# Side-chain replacements in a minibinder against the RNA helicase HrpA

## The starting interface

The starting design is a 65-residue, three-helix minibinder that lies against a largely helical portion of HrpA, an ATP-dependent RNA helicase from Gammaproteobacteria. All structures and binding outcomes described here are computed, and none is an experimental measurement.

Target sequence: MNDITVEIAQKVEEILTFTHTLNQRLKGKMDFTMAFALSDIKSQLSGLVYQGFVQKSGYHRLPDLLRYLQAIDKRIDKLAQDVNRDRAAMLRVEQVQQTYQQLLVKLLKSKPIPDEVAEIRYMIEELRVSLFAQQLGTKYQVSDKRILNLIQQF

Starting binder sequence: MSDNSFTDFPLEFLDQILKYIIKDNSEEFQKALKAFRKALKERRNFREVFEIIEEFIDEDEDDDD

Folding the sequences together gives this model.
Amino acid sequence: MNDITVEIAQKVEEILTFTHTLNQRLKGKMDFTMAFALSDIKSQLSGLVYQGFVQKSGYHRLPDLLRYLQAIDKRIDKLAQDVNRDRAAMLRVEQVQQTYQQLLVKLLKSKPIPDEVAEIRYMIEELRVSLFAQQLGTKYQVSDKRILNLIQQF
Amino acid sequence: MSDNSFTDFPLEFLDQILKYIIKDNSEEFQKALKAFRKALKERRNFREVFEIIEEFIDEDEDDDD
Repeated sequence: MNDITVEIAQKVEEILTFTHTLNQRLKGKMDFTMAFALSDIKSQLSGLVYQGFVQKSGYHRLPDLLRYLQAIDKRIDKLAQDVNRDRAAMLRVEQVQQTYQQLLVKLLKSKPIPDEVAEIRYMIEELRVSLFAQQLGTKYQVSDKRILNLIQQF
Repeated sequence: MSDNSFTDFPLEFLDQILKYIIKDNSEEFQKALKAFRKALKERRNFREVFEIIEEFIDEDEDDDD
């Protein structure tokens, strides 16, 4: 096994372990004031780590996926302290997510989704890092306004 | 291009490990992960790692299929 293959395997192991830990944390949370945030997190997780995610995301994306999982962990840490702040940030992400889904539906009439459009999915994850776990840093400057403006160009 | 280590990466095997996360089977996940870590530590060749993981998982899977 070459050094790159070992690094990829180690990163996948980290991602799988962290996902398992997050799932256990989510099982232990049962507070009705947190229900929307927990549902949002479960939905996010199912879109990050799923059967075939390594190949679908690409090997170069794996460090980003781990950082997104770490951001979920930070969000859970803060959730009980300020549920209203979390809800406000969640609604900002939800608006962008819904607009992006509408773009994807529109483009289903055109066979291949452009690579630029496919990348917006990960821009939304960077937005989540900026809103819920700013201390981890984002790969680039991101905002809901910038993503919405980009979506309108298609 | 076609014969690099990325084509030999054990994607199917990792998907099998992932099924224990999805089904919330913590005990089987920990066993599979332990096997994965051991194989990586003792073998640095992708093919050897895959063989070790596949053999270890087969020994620990349920036999009632």

Binder F6 and F9, in the N-terminal loop, cover a patch formed by target I8, A9, V12 and Y59. Binder helix 1 rests against target V12, L16 and the V49 to V54 segment, while helix 2 follows the target's first helix past A9, E13 and H20. Each round modifies the parent, meaning the best design so far. Replacements are always in the binder, and target residues are identified as such.

## Helix 2 and its surroundings

Round 1 makes the replacement L33I at a helix 2 position that touches target E13. The variant is predicted to bind better and becomes the parent. I33 still meets target E13, while binder R37 gains a hydrogen bond to target T17 and binder F46 loses contact with target M1. Isoleucine branches closer to the backbone than leucine, which may adjust how the helix sits and favor the new bond.

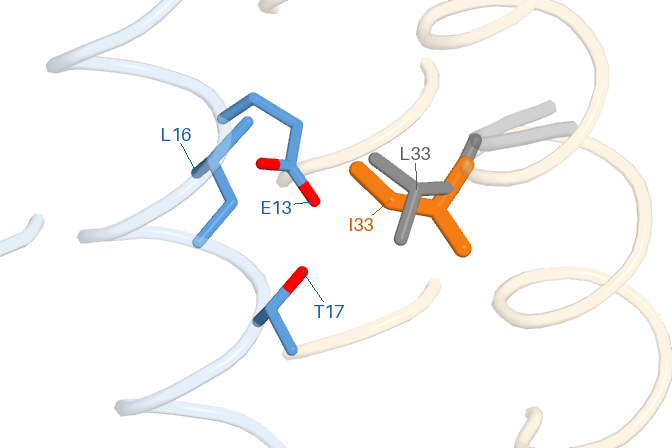
L33I near target E13, L16 and T17, with the old side chain in gray, the new one in orange and target residues in blue. Dashes in these pictures mark polar contacts in a single prediction; the description keeps to bonds found in a majority of the models.

Round 2 introduces S26T/F29H in helix 2, where S26 hydrogen-bonds to target H20 and F29 lies against target L16 and H20. Predicted binding is greatly reduced, and the variant cannot be placed reliably on the target. A polar histidine may cover target L16 less well than phenylalanine, although the threonine could also contribute.

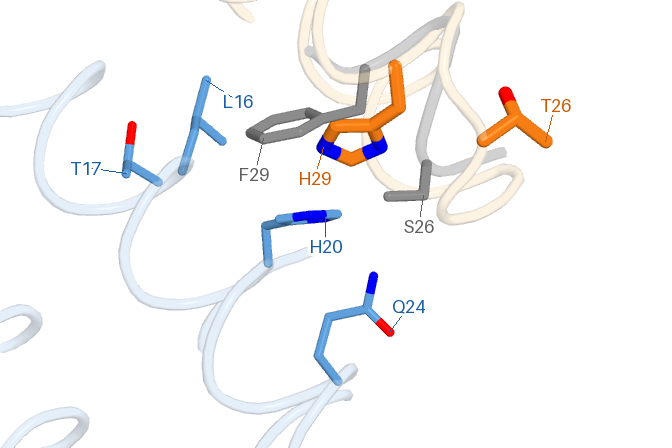
S26T/F29H beside target L16, T17, H20 and Q24.

In round 3, D15Y/I33N changes a helix 1 residue touching target Q51 and the isoleucine next to target E13. The modelled interaction gets much weaker, leaving no dependable arrangement to inspect. Asparagine removes nonpolar surface and is a poor helix former, and tyrosine adds considerable bulk, so either could be responsible.

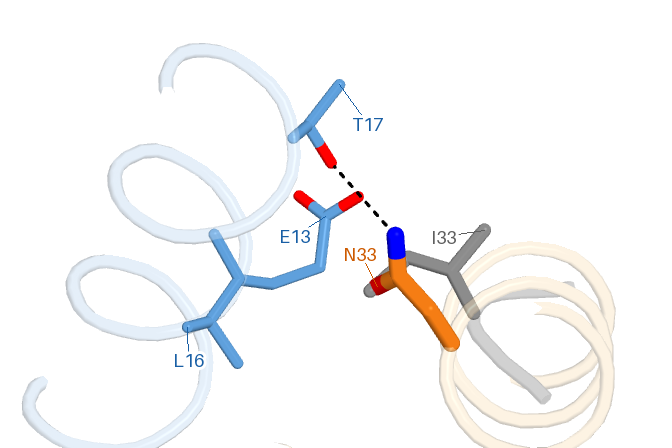
I33N with target E13, L16 and T17.

Round 4 combines F29I/F36L/R43Y/R44I. In the parent, F29 contacts target L16 and H20, and F36 contacts target E13. In the following loop, R43 forms a salt bridge with target D3 and touches target V6, while R44 grazes target M1. This variant is predicted to bind far worse, and its position is uncertain. Losing both aromatic surface and a charge pair is a plausible cause, but the effects cannot be separated.

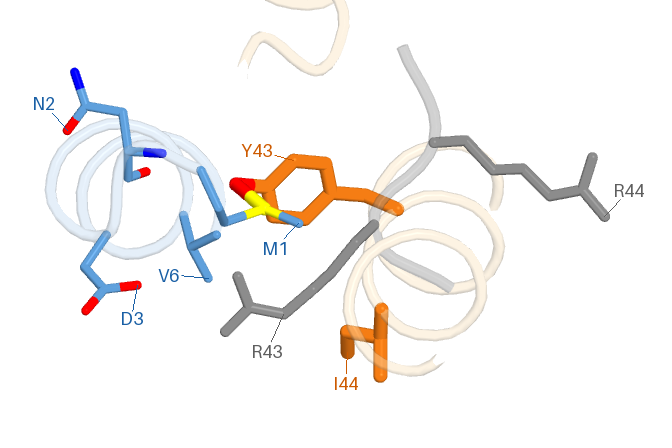
R43Y/R44I near target M1, N2, D3 and V6.

Round 5 tests R37E alone. The arginine lies against target E13, forms a salt bridge with it and hydrogen-bonds to target T17. Predicted binding is reduced, so R37 stays. No trustworthy geometry emerges, but the likely explanation is electrostatic: a negative side chain now takes the place of the positive partner of target E13.

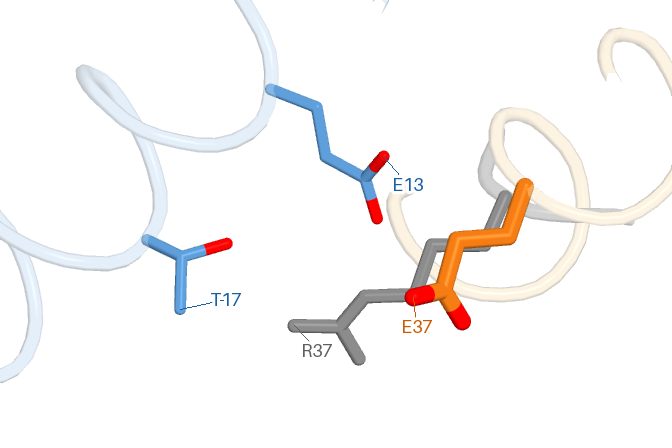
R37E with target E13 and T17.

Round 6 makes the single replacement S26H at the serine that hydrogen-bonds to target H20. The modelled interaction gets weaker. H26 keeps a hydrogen bond to target H20 and also rests against it, so the contacts do not explain the loss. An added contact evidently need not improve predicted binding.

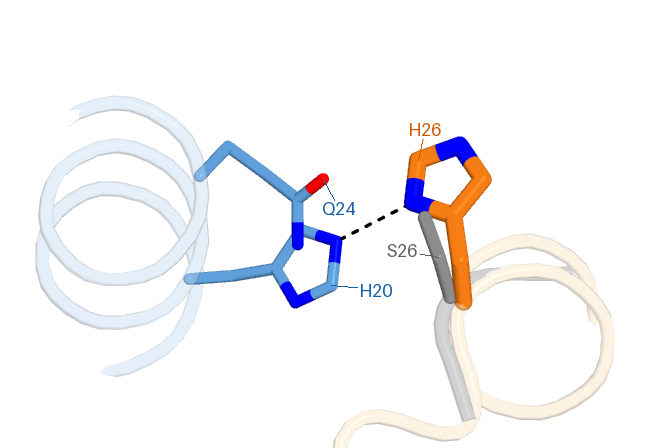
S26H beside target H20 and Q24.

## Helix 1 and the N-terminal loop

Round 7 pairs L14W/I33N, altering the helix 1 leucine on target V12 and the helix 2 isoleucine on target E13. Predicted binding is sharply reduced, with no well-defined complex. Tryptophan may be too large for the leucine's space. However, I33N also appears in round 3 and could account for both results.

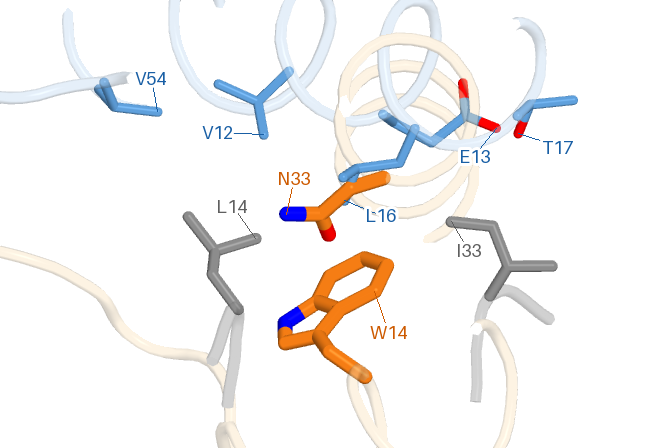
L14W/I33N, with the variant laid onto the parent's pose, near target V12, E13, L16, T17 and V54.

In round 8, I17L/F29E changes two residues that meet target L16, with F29 also reaching target H20. The design is predicted to bind much worse, and its contacts cannot be assigned. I17L is chemically conservative, so a charge beside nonpolar target L16 is the likelier problem, although neither replacement is tested alone.

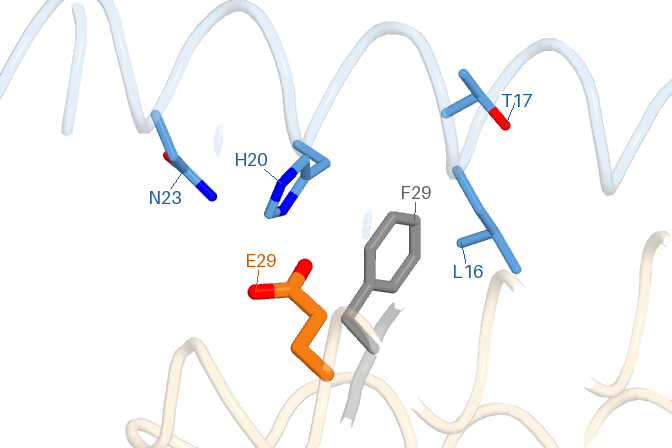
F29E among target L16, T17, H20 and N23.

Round 9 places N4D/S5P in the N-terminal loop, where N4 has no persistent target contact and S5 only brushes target N2 and T5. Predicted binding is improved, and both replacements join L33I in the parent. D4 remains without a steady partner, P5 lightly touches target T5, and binder D24 no longer lies closely against target K27. These contacts do not account for the gain, though proline may help by restricting a flexible loop.

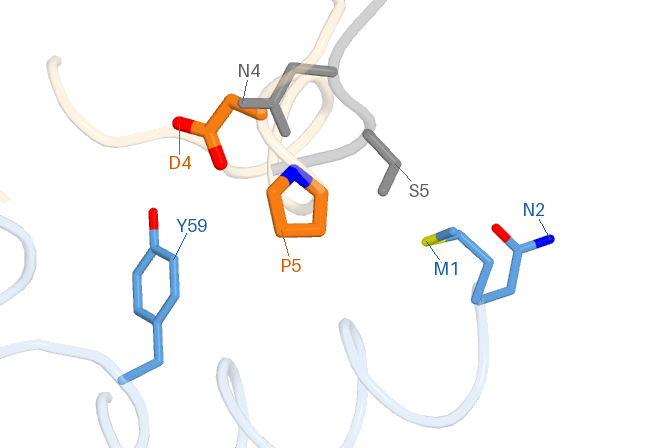
N4D/S5P near target M1, N2 and Y59.

Round 10 applies L14F/R37V to the leucine on target V12 and the arginine that engages target E13 and T17. The modelled interaction becomes far weaker, and the binder has no reliable placement. Valine can supply neither the salt bridge nor the hydrogen bond, which fits the loss in round 5. The ring at position 14 may add crowding.

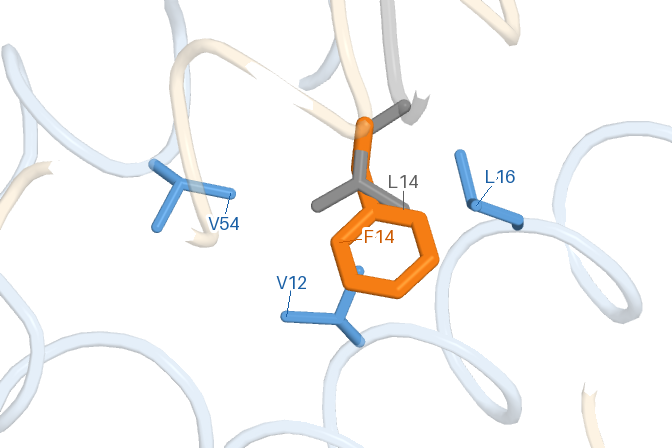
L14F, with the variant laid onto the parent's pose, beside target V12, L16 and V54.

## Around the target's Q51 loop

Round 11 introduces D15H/L18F in helix 1. D15 touches target Q51 and hydrogen-bonds to the backbone of target G52, while L18 sits among target L16, Q51 and F53. The variant is predicted to bind far worse. Its geometry is unresolved, but one or both rings may be too bulky to fit against this loop.

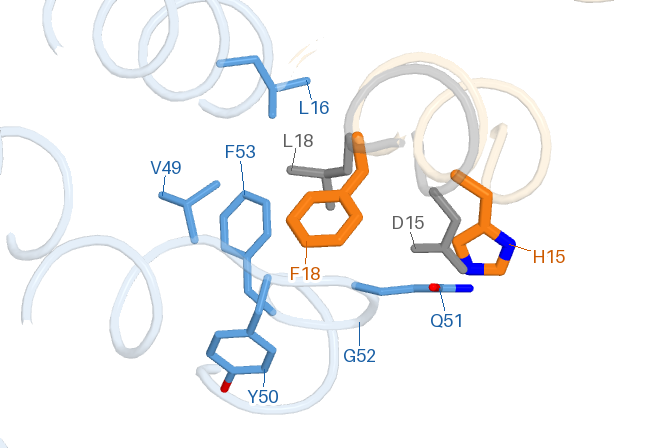
D15H/L18F against target L16 and the V49 to F53 segment.

Round 12 changes the same positions and two others with D15N/L18I/L40I/N45P. L40 in helix 2 contacts target A9, Q10 and E13, and loop residue N45 has no lasting target contact. The modelled interaction gets stronger, and all four replacements are carried forward.

N15 keeps the aspartate's contacts and adds a backbone hydrogen bond with target Q51. I18 retains the leucine's partners and also reaches target Y50. I40 keeps target A9 and Q10 but leaves target E13, and P45 has no steady partner. Elsewhere, binder P5, F6 and I33 gain contacts with target I8, G58 and L16, respectively. Preserving size while adjusting shape and hydrogen bonding may improve the fit, but no single replacement can be credited.

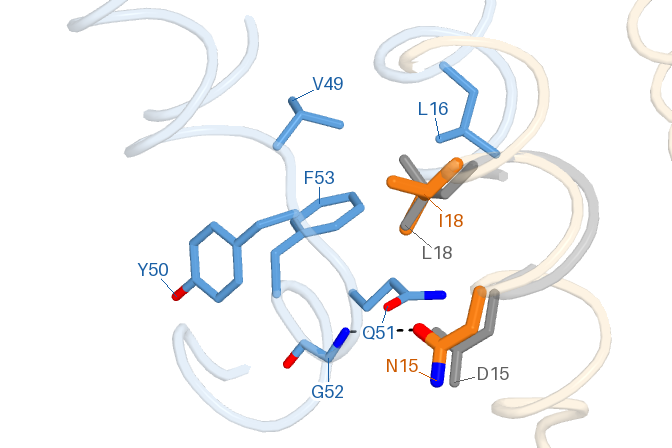
D15N/L18I against target L16 and the V49 to F53 segment.

## The binder's loops and adjoining helix positions

In round 13, I21F/R44V alters a helix 1 residue resting on target L16 and a loop residue that skims target M1. Predicted binding is reduced. Both new side chains keep those contacts, but binder P5, F6 and F9 lose theirs with target I8, V54 and A9, respectively. The larger ring may shift the binder enough to loosen its N-terminal loop.

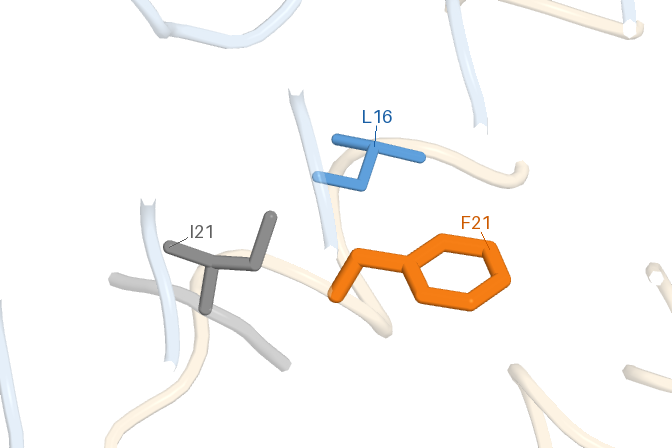
I21F beside target L16, with the old binder laid onto the new pose.

Round 14 tests R44V by itself, again replacing the arginine at the edge of target M1. Predicted binding is essentially unchanged, and the parent is retained. V44 stays in marginal contact with target M1, and binder F46 loses contact with target A9. This points to I21F as the likely cause of the loss in round 13.

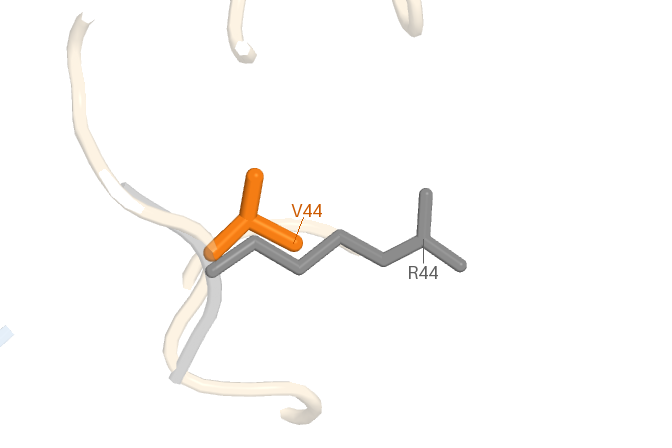
R44V, with no target residue close enough to be drawn.

Round 15 combines F6W/D24H/F29Y/I33N. F6 touches target V54, G58 and Y59, and loop residue D24 has a hydrogen bond to target Q24 and a salt bridge with target K27. F29 meets target L16 and H20, and I33 meets target E13 and L16. The modelled interaction is much weaker, with no credible bound arrangement. Every variant carrying I33N or lacking F29 has fared similarly, suggesting that added polarity suits this face poorly, although those replacements always come with others.

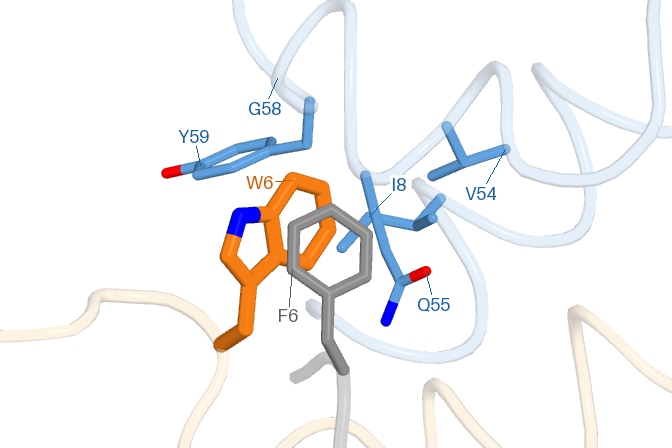
F6W among target I8, V54, Q55, G58 and Y59.

Round 16 makes the loop replacements F9Y/D24F. F9 covers target I8, A9 and V12, while D24 has its polar links to target Q24 and K27. The variant is predicted to bind better, and both replacements are kept.

Y9 has no stable target contact, and F24 only grazes target H20. Binder F6 trades target G58 for target I8, binder K19 reaches target Q51, and binder S26 gains a hydrogen bond to target Q24. Meanwhile, binder L14 leaves target V12 and binder N15 loses its backbone hydrogen bond with target Q51. The new side chains' own contacts do not explain the improvement, which may reflect a resettling of the whole binder.

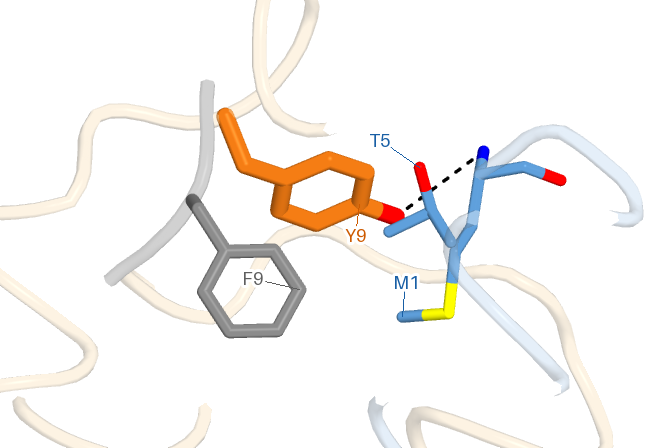
F9Y near target M1 and T5, with the old binder laid onto the new pose.

## The complete interface

The best design overall comes from round 16 and carries N4D/S5P/F9Y/D15N/L18I/D24F/L33I/L40I/N45P. It is predicted to bind far better than the starting design, and its interface is modelled with confidence.

Final binder sequence: MSDDPFTDYPLEFLNQIIKYIIKFNSEEFQKAIKAFRKAIKERRPFREVFEIIEEFIDEDEDDDD

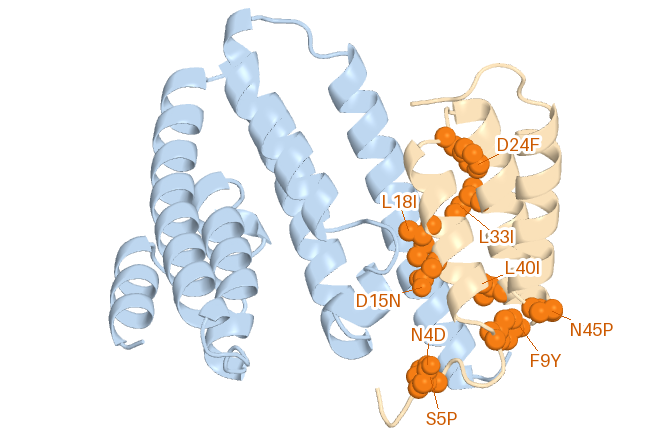
The whole final complex, with the target in pale blue, the binder in pale orange and side chains that differ from the start as orange spheres.

The predictions favor a nonpolar binder face along the target's first helix. Binder P5 and F6 cover target I8 and Y59, and binder I18, I21 and F29 surround target L16. Binder I33 and F36 lie along target E13, while binder I40 and F46 meet target A9. Isoleucine is preferred to leucine at position 33, whereas the support for I18 and I40 comes only from a combined change.

Polar contacts complement this face. The clearest preference is for a positive hydrogen-bond donor at position 37, where arginine engages target E13 and T17. A small serine is favored over histidine at position 26, and the retained R43 pairs with target D3. By contrast, position 44 tolerates valine, and the salt bridge from position 24 is dispensable, at least alongside F9Y.

The predictions argue against a negative charge at position 37 and a phenyl ring at position 21. With less certainty, because the replacements come in combinations, they also disfavor asparagine at 33, the loss of F29, and aromatic side chains at 14, 15 or 18. On the contacting helices, they favor keeping F29 and R37 and refining the surrounding side chains without adding bulk.